# Editing a minibinder against a hemerythrin domain

The target was a hemerythrin domain-containing protein from Pseudonocardia parietis, possibly just one domain of it: MAQAPTGTAGDVVDELTRDHKEALETLAQVSRKSTTLLERRTLIDTVIGEVVRHSVAEEMYVYPVMRDRFDDGAEMVDHDADEHAQLERVMLELEKTDPGEGRFDELVGEMTEALRHHAEDEENEQFPRLRAHVDPDTLQKMREQVDRAKQIAPTRPHPDAPNSEVFHKLAGPGVGMIDRMRDRLSGRLGS

The starting design was a helical minibinder of 63 residues: MEEYEKRYKEVYDSLKSEFAKEVLKRYFDAFKELYDLGLSEEEAKDIFDAMVYIVKRFYEKYR

The binder's second and third helices lay across the site. There, the target offered hydrophobic helical residues such as Val56, Met60 and Ile152, charged ones such as Glu59, Glu88 and Arg148, and a proline-rich loop running from Ala153 to Asn163.

All structures and binding effects here are computed estimates, and only experiments could confirm them. Each trial edited the working design, meaning the best binder so far.

## Trial 1: F19Y and Y53L

The binder's Phe19, in helix 2, touched the target's Ala161, Pro162 and Phe167. Its Tyr53, in helix 3, lay against the target's Val56, Glu59 and Met60 and hydrogen-bonded to Glu59. The pair ranked far worse, with no reliable binding pose. Leucine cannot make that hydrogen bond, though either edit could have been responsible.

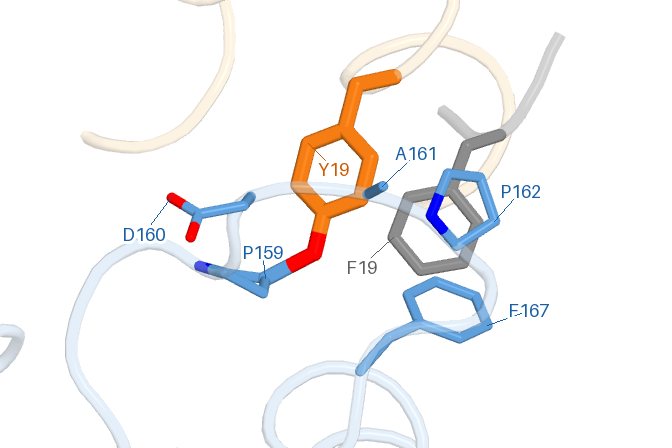
F19Y near the target's Ala161, Pro162 and Phe167, with the old side chain gray, the new one orange and target residues blue. In every panel, a dashed line is a polar contact in that particular model; the description keeps to bonds found in a majority of the models.

## Trial 2: A50T

Ala50, in the binder's third helix, rested on the target's Met60 and Ile152. With threonine there, the modelled interface improved, and A50T entered the working design. Thr50 hydrogen-bonded to the target's Tyr61 and packed against Ala149 and Ile152. Its hydroxyl and methyl groups probably suited this partly polar, partly hydrophobic spot.

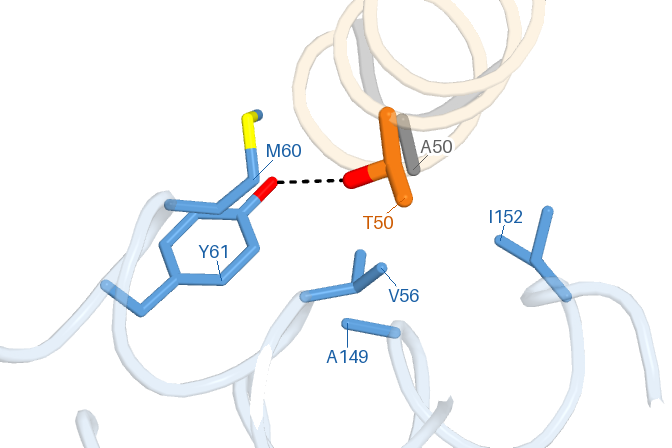
A50T with the target's Met60, Tyr61, Ala149 and Ile152.

## Trial 3: I54V

One turn along, the binder's Ile54 touched the target's Ile152, Ala153 and Pro154. Shortening it to valine left predicted binding about the same, so the edit was not kept. Val54 reached only Pro154, suggesting that the other contacts added little.

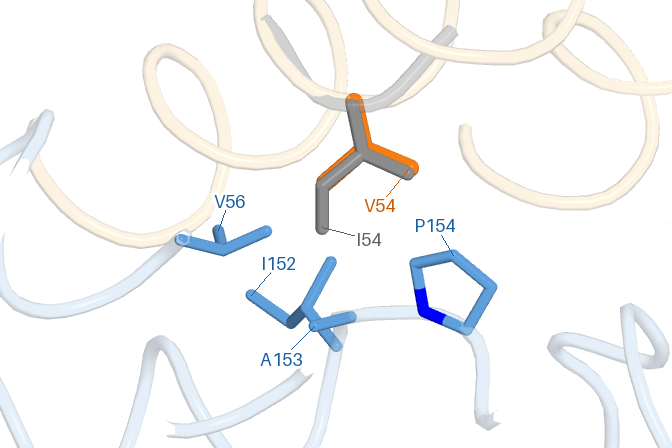
I54V beside the target's Ile152, Ala153 and Pro154.

## Trial 4: L37A and F58Y

The binder's Leu37, in helix 2, met the target's Arg182 and Leu185, while Phe58, in helix 3, sat among the target's Val52, Val56, Pro154 and Pro157. This variant was expected to be a weaker binder and was dropped. Ala37 only grazed the target, and Tyr58 lost Pro154. Reduced packing or a hydroxyl in a hydrophobic pocket could each explain the decline.

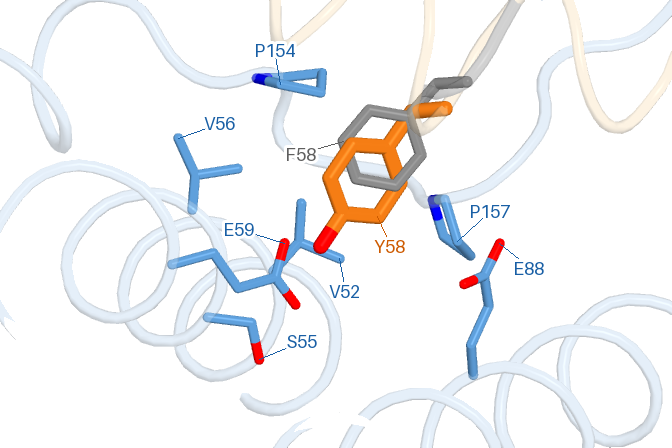
F58Y among the target's Val52, Val56, Pro154 and Pro157.

## Trial 5: I54T

Threonine replaced the binder's Ile54, which lay against the target's Ile152, Ala153 and Pro154. The ranking hardly moved, and isoleucine stayed. Like valine, Thr54 touched only Pro154, so a small branched side chain seemed sufficient, even a polar one.

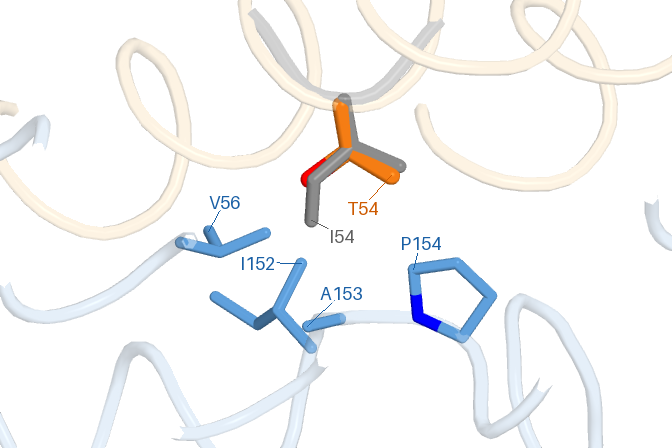
I54T next to the target's Ile152, Ala153 and Pro154.

## Trial 6: L39Q

Leu39, in the loop between the binder's second and third helices, just brushed the target's Leu185. Glutamine made little difference to predicted binding and was not adopted. It found no lasting partner, but there had probably been little to lose at this edge.

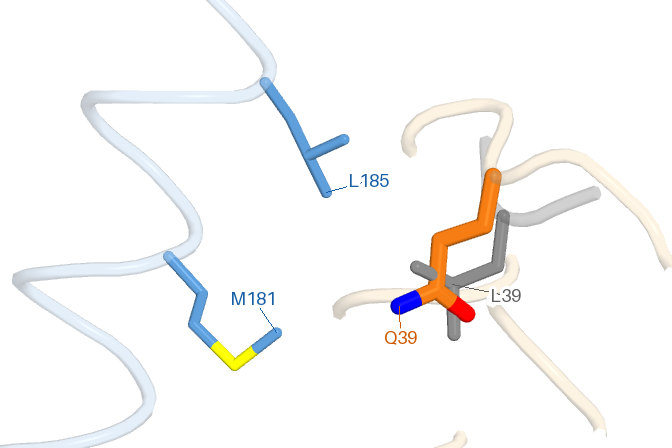
L39Q near the target's Met181 and Leu185.

## Trial 7: Y27H and E43W

The binder's Tyr27, in helix 2, packed against the target's Ile152 and hydrogen-bonded to its backbone. Glu43, early in helix 3, lay against the target's Arg148. The modelled interface deteriorated sharply, and both edits were discarded.

His27 contacted the target's Gly174 and Val175 instead, bonding to the latter's backbone, while Trp43 touched Arg148 and Met181. Losing the Ile152 bond may have mattered, as may replacing an acid beside an arginine with a bulky ring.

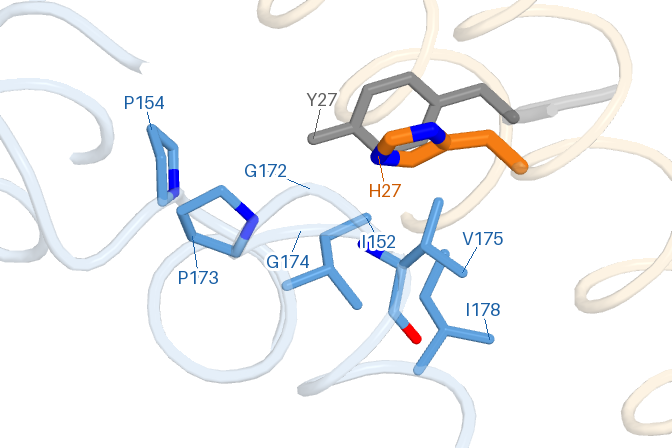
Y27H with the target's Ile152, Gly174 and Val175.

## Trial 8: T50Y and M51F

In helix 3, the binder's Thr50 bonded to the target's Tyr61 and touched Ala149 and Ile152. Its neighbor Met51 lightly contacted the target's Ile152 and Met177. The aromatic pair ranked far worse and could not be placed with confidence. Crowding is a plausible cause, although neither ring was tested alone.

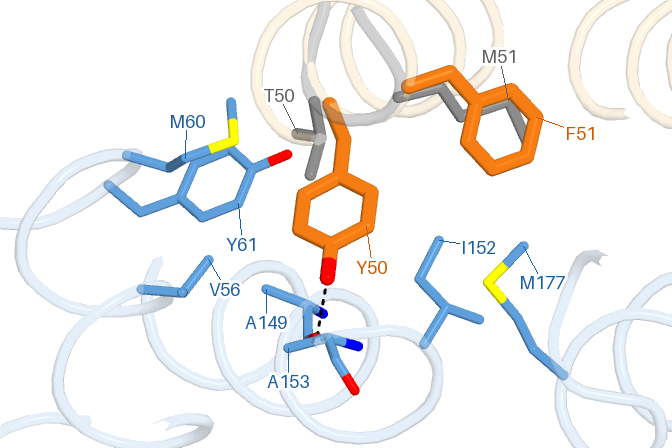
T50Y and M51F near the target's Tyr61, Ala149, Ile152 and Met177.

## Trial 9: T50N and I54V

These edits replaced the binder's Thr50, hydrogen-bonded to the target's Tyr61, and Ile54, which touched the target's Ile152, Ala153 and Pro154. Binding was predicted to weaken greatly, and no dependable pose emerged. Since I54V alone had been neutral, Asn50 was the likelier cause. Asparagine can hydrogen-bond, but lacks threonine's shape and methyl group.

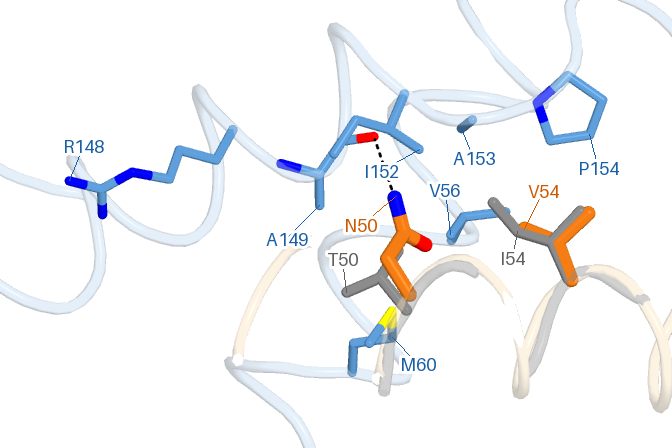
T50N and I54V beside the target's Ala149, Ile152 and Pro154.

## Trial 10: Y53A

The binder's Tyr53 covered the target's Glu59 and Met60 and hydrogen-bonded to Glu59. Trimming it to alanine gave a far worse ranking and an uncertain pose. Alanine supplies neither a ring nor a polar group, which suggested that at least one was important.

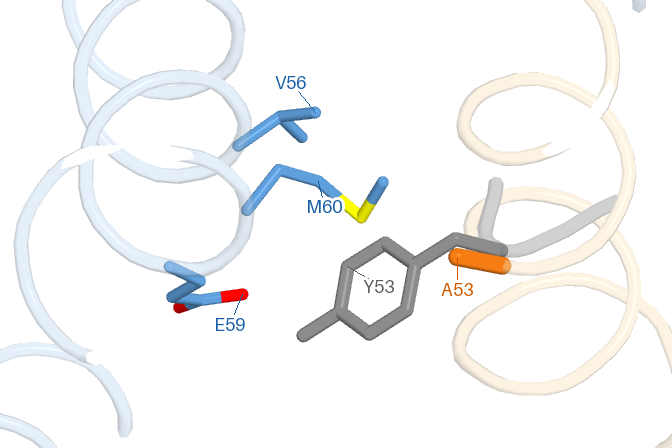
Y53A laid onto the earlier design's pose, with the target's Val56, Glu59 and Met60.

## Trial 11: D46F

Asp46, in the binder's third helix, formed a salt bridge with the target's Arg148 and hydrogen bonds with Gln145 and, through its backbone, Tyr61. Phenylalanine was expected to make a much weaker binder and was rejected.

Phe46 touched all those residues, plus the target's Ala149 and Ile152, but the polar bonds vanished. The pose shifted, and the binder's Tyr27 lost hold of Ile152. Extra packing apparently could not replace matched charges and hydrogen bonds.

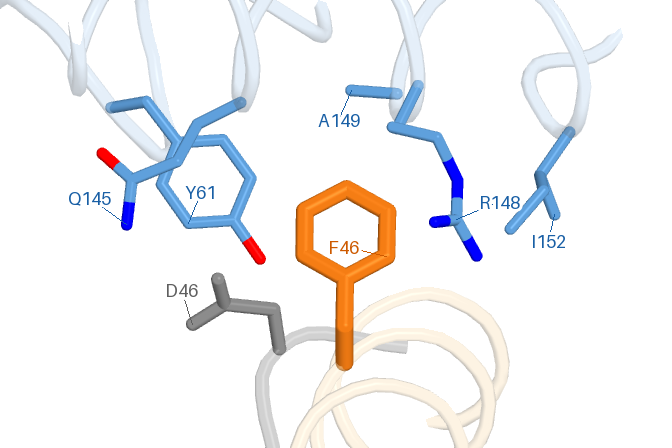
D46F among the target's Tyr61, Gln145, Arg148 and Ile152.

## Trial 12: Y53M

Methionine took the place of the binder's Tyr53, the partner of the target's Glu59 and Met60. The design ranked far worse, without a trustworthy pose. Hydrophobic bulk alone seemed inadequate, perhaps because methionine has neither a flat ring nor a side-chain donor for Glu59.

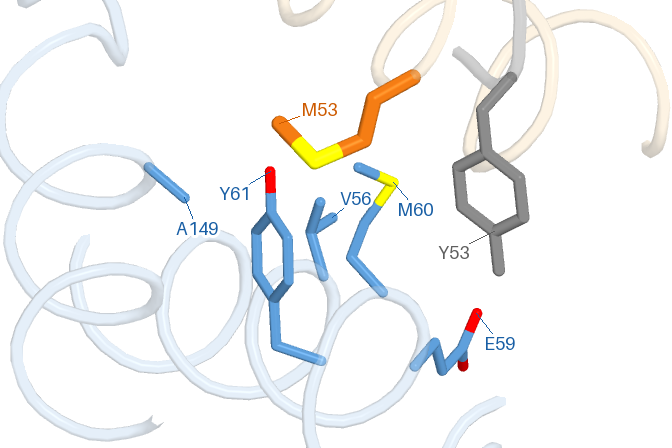
Y53M near the target's Val56, Glu59 and Met60.

## Trial 13: R26E and Y53H

The binder's Arg26, in helix 2, had no stable partner in the working design, while Tyr53 held the target's Glu59 and Met60. Predicted binding was essentially unchanged, and neither edit was retained.

Glu26 hydrogen-bonded to the target's His168. His53 preserved both the packing and the Glu59 hydrogen bond, which leucine, alanine and methionine could not have formed. A ring with a donor thus seemed to fit, though Glu26 could have masked some cost.

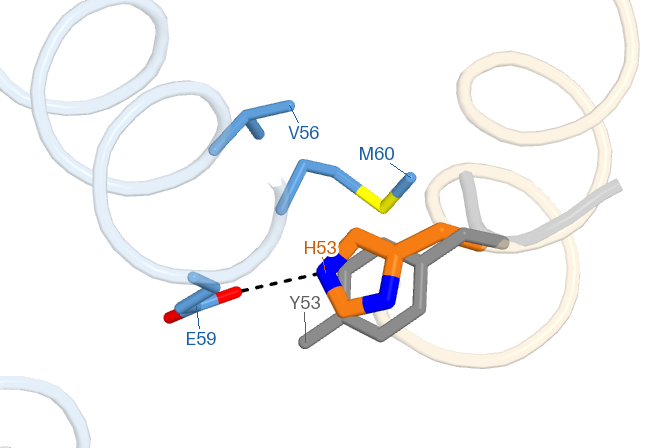
Y53H with the target's Val56, Glu59 and Met60.

## Trial 14: Y27I

The binder's Tyr27 leaned on the target's Ile152 and hydrogen-bonded to its backbone. Isoleucine was predicted to weaken binding severely and was set aside. Ile27 made no persistent contact with the target. As with histidine earlier, the shorter side chain probably lacked the reach of tyrosine's ring and hydroxyl.

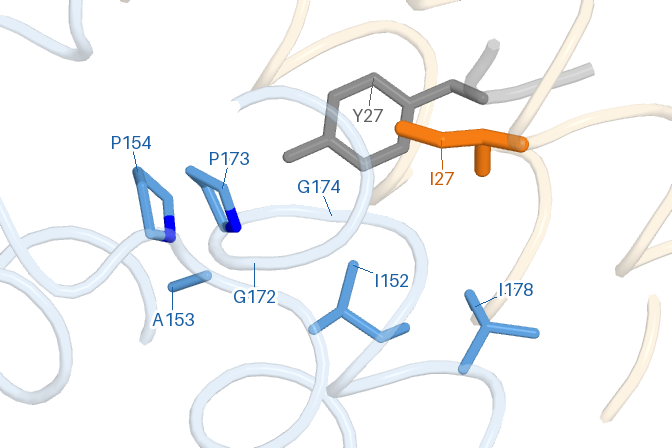
Y27I near the target's Ile152, Ala153 and Pro154.

## Trial 15: E43F

The binder's Glu43 lay against the target's Arg148. With phenylalanine, the modelled interface deteriorated, so glutamate remained. Phe43 touched Arg148 and Met181, as tryptophan had, but the pose moved and the binder's Tyr27 lost its packing against the target's Ile152. An acid likely suited this positively charged area better than a ring.

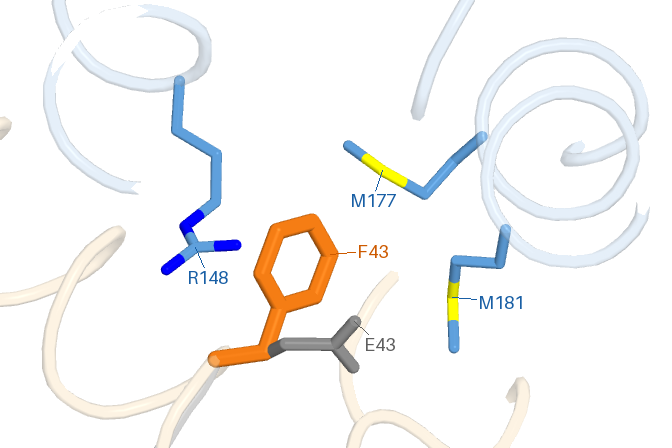
E43F beside the target's Arg148, Met177 and Met181, with the old binder laid onto the new pose.

## Trial 16: R26E and L37A

Both edits fell in the binder's second helix, where Arg26 lacked a consistent contact and Leu37 touched the target's Arg182 and Leu185. Together they ranked better and joined the working design.

The pose shifted, with the binder's Glu26 and Val23 settling against the target's Pro162, while Ala37 had no regular partner and Tyr27 lost its packing against the target's Ile152. The helix may have found a better seat, but the contacts did not clearly explain the gain, and neither edit was tested alone.

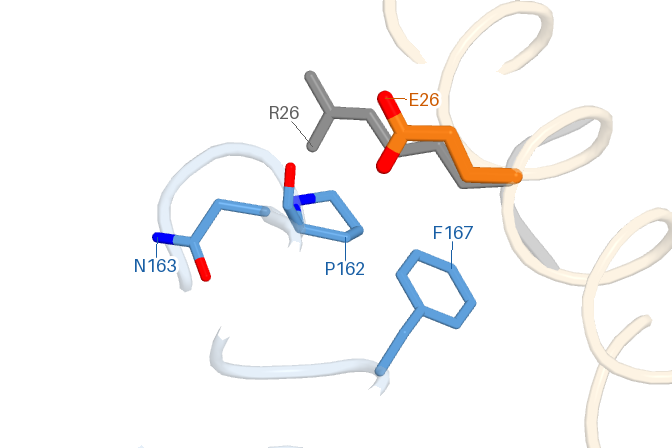
R26E near the target's Pro162, Asn163 and Phe167, with the old binder laid onto the new pose.

## Trial 17: I54V and Y62H

The binder's Ile54 touched the target's Ile152, Ala153 and Pro154. Tyr62, in the binder's tail, hydrogen-bonded to the target's His158 and the backbone of Pro159. The pair was predicted to strengthen binding and was carried forward.

Val54 again touched only Pro154. His62 stayed against His158, bonding to it through its own backbone, and gained a hydrogen bond to the target's Glu88, which lost its salt bridge with the binder's Lys61. The binder's Tyr27 also packed against the target's Ile152, Asn163 and Val166. Valine's earlier neutrality pointed toward His62, but that test preceded R26E and L37A, so the credit remained uncertain.

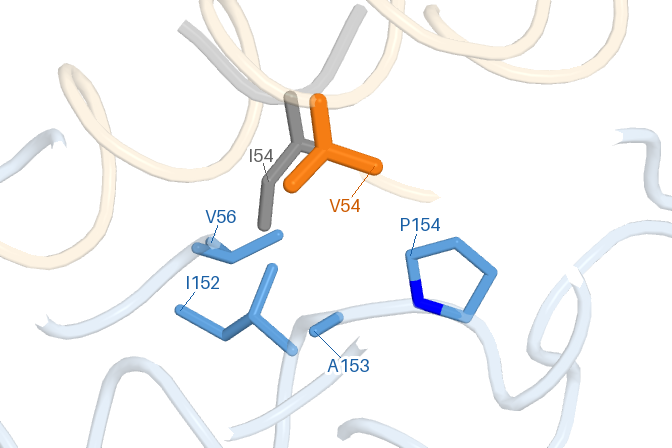
I54V with the target's Val56, Ile152, Ala153 and Pro154.

## Trial 18: D49P and R63S

Asp49, in the binder's third helix, skimmed the target's Met60. The terminal Arg63 hydrogen-bonded to the target's His158 and the backbone of Pro159. This variant ranked worse and was not kept. Pro49 still only skimmed Met60, and Ser63 lost arginine's bonds, although the binder's His62 picked up the one to Pro159. Those losses, or proline straining the helix, could account for the result.

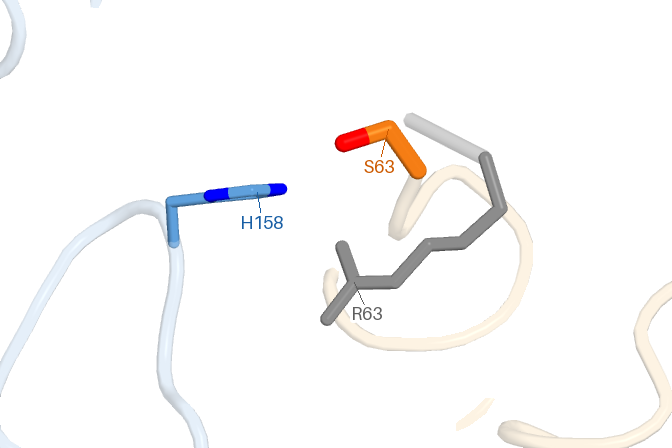
R63S beside the target's His158, with the old binder laid onto the new pose.

## The final design

The best design came from trial 17 and carried R26E, L37A, A50T, I54V and Y62H. It ranked far better than the start, with a confidently predicted interface.

Final sequence: MEEYEKRYKEVYDSLKSEFAKEVLKEYFDAFKELYDAGLSEEEAKDIFDTMVYVVKRFYEKHR

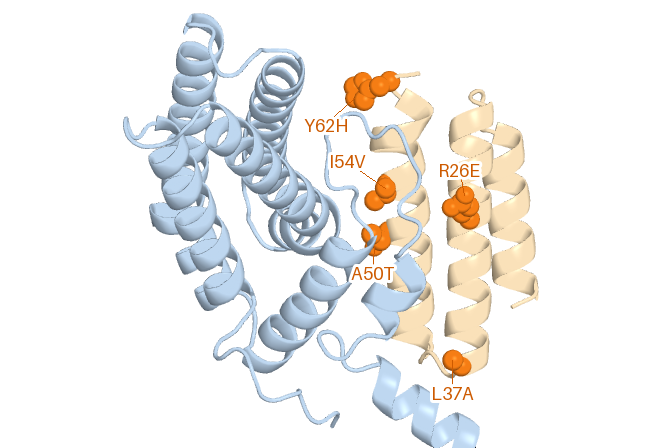
The final complex, with the target pale blue, the binder pale orange and side chains that differ from the start as orange spheres.

## What this target wants

The predictions favored precise polar contacts along the binder's third helix: aspartate at 46 for the target's Arg148 and Gln145, threonine at 50 for Tyr61, and a hydrogen-bonding ring at 53 for Glu59 and Met60. On helix 2, they favored tyrosine at 27, reaching the backbone of the target's Ile152.

Around that core, the binder's Glu43 and Arg57 formed salt bridges, Phe58 occupied a hydrophobic pocket, and His62 and Arg63 held the target's loop near His158, though these were less cleanly tested. Position 54 accepted isoleucine, valine or threonine, and position 39 tolerated glutamine.

The predictions argued against aromatic side chains at 43 and 46, aliphatic ones at 27 and 53, and, less certainly, tyrosine or asparagine at 50. Added hydrophobic contact did not make up for lost polar partners in these models.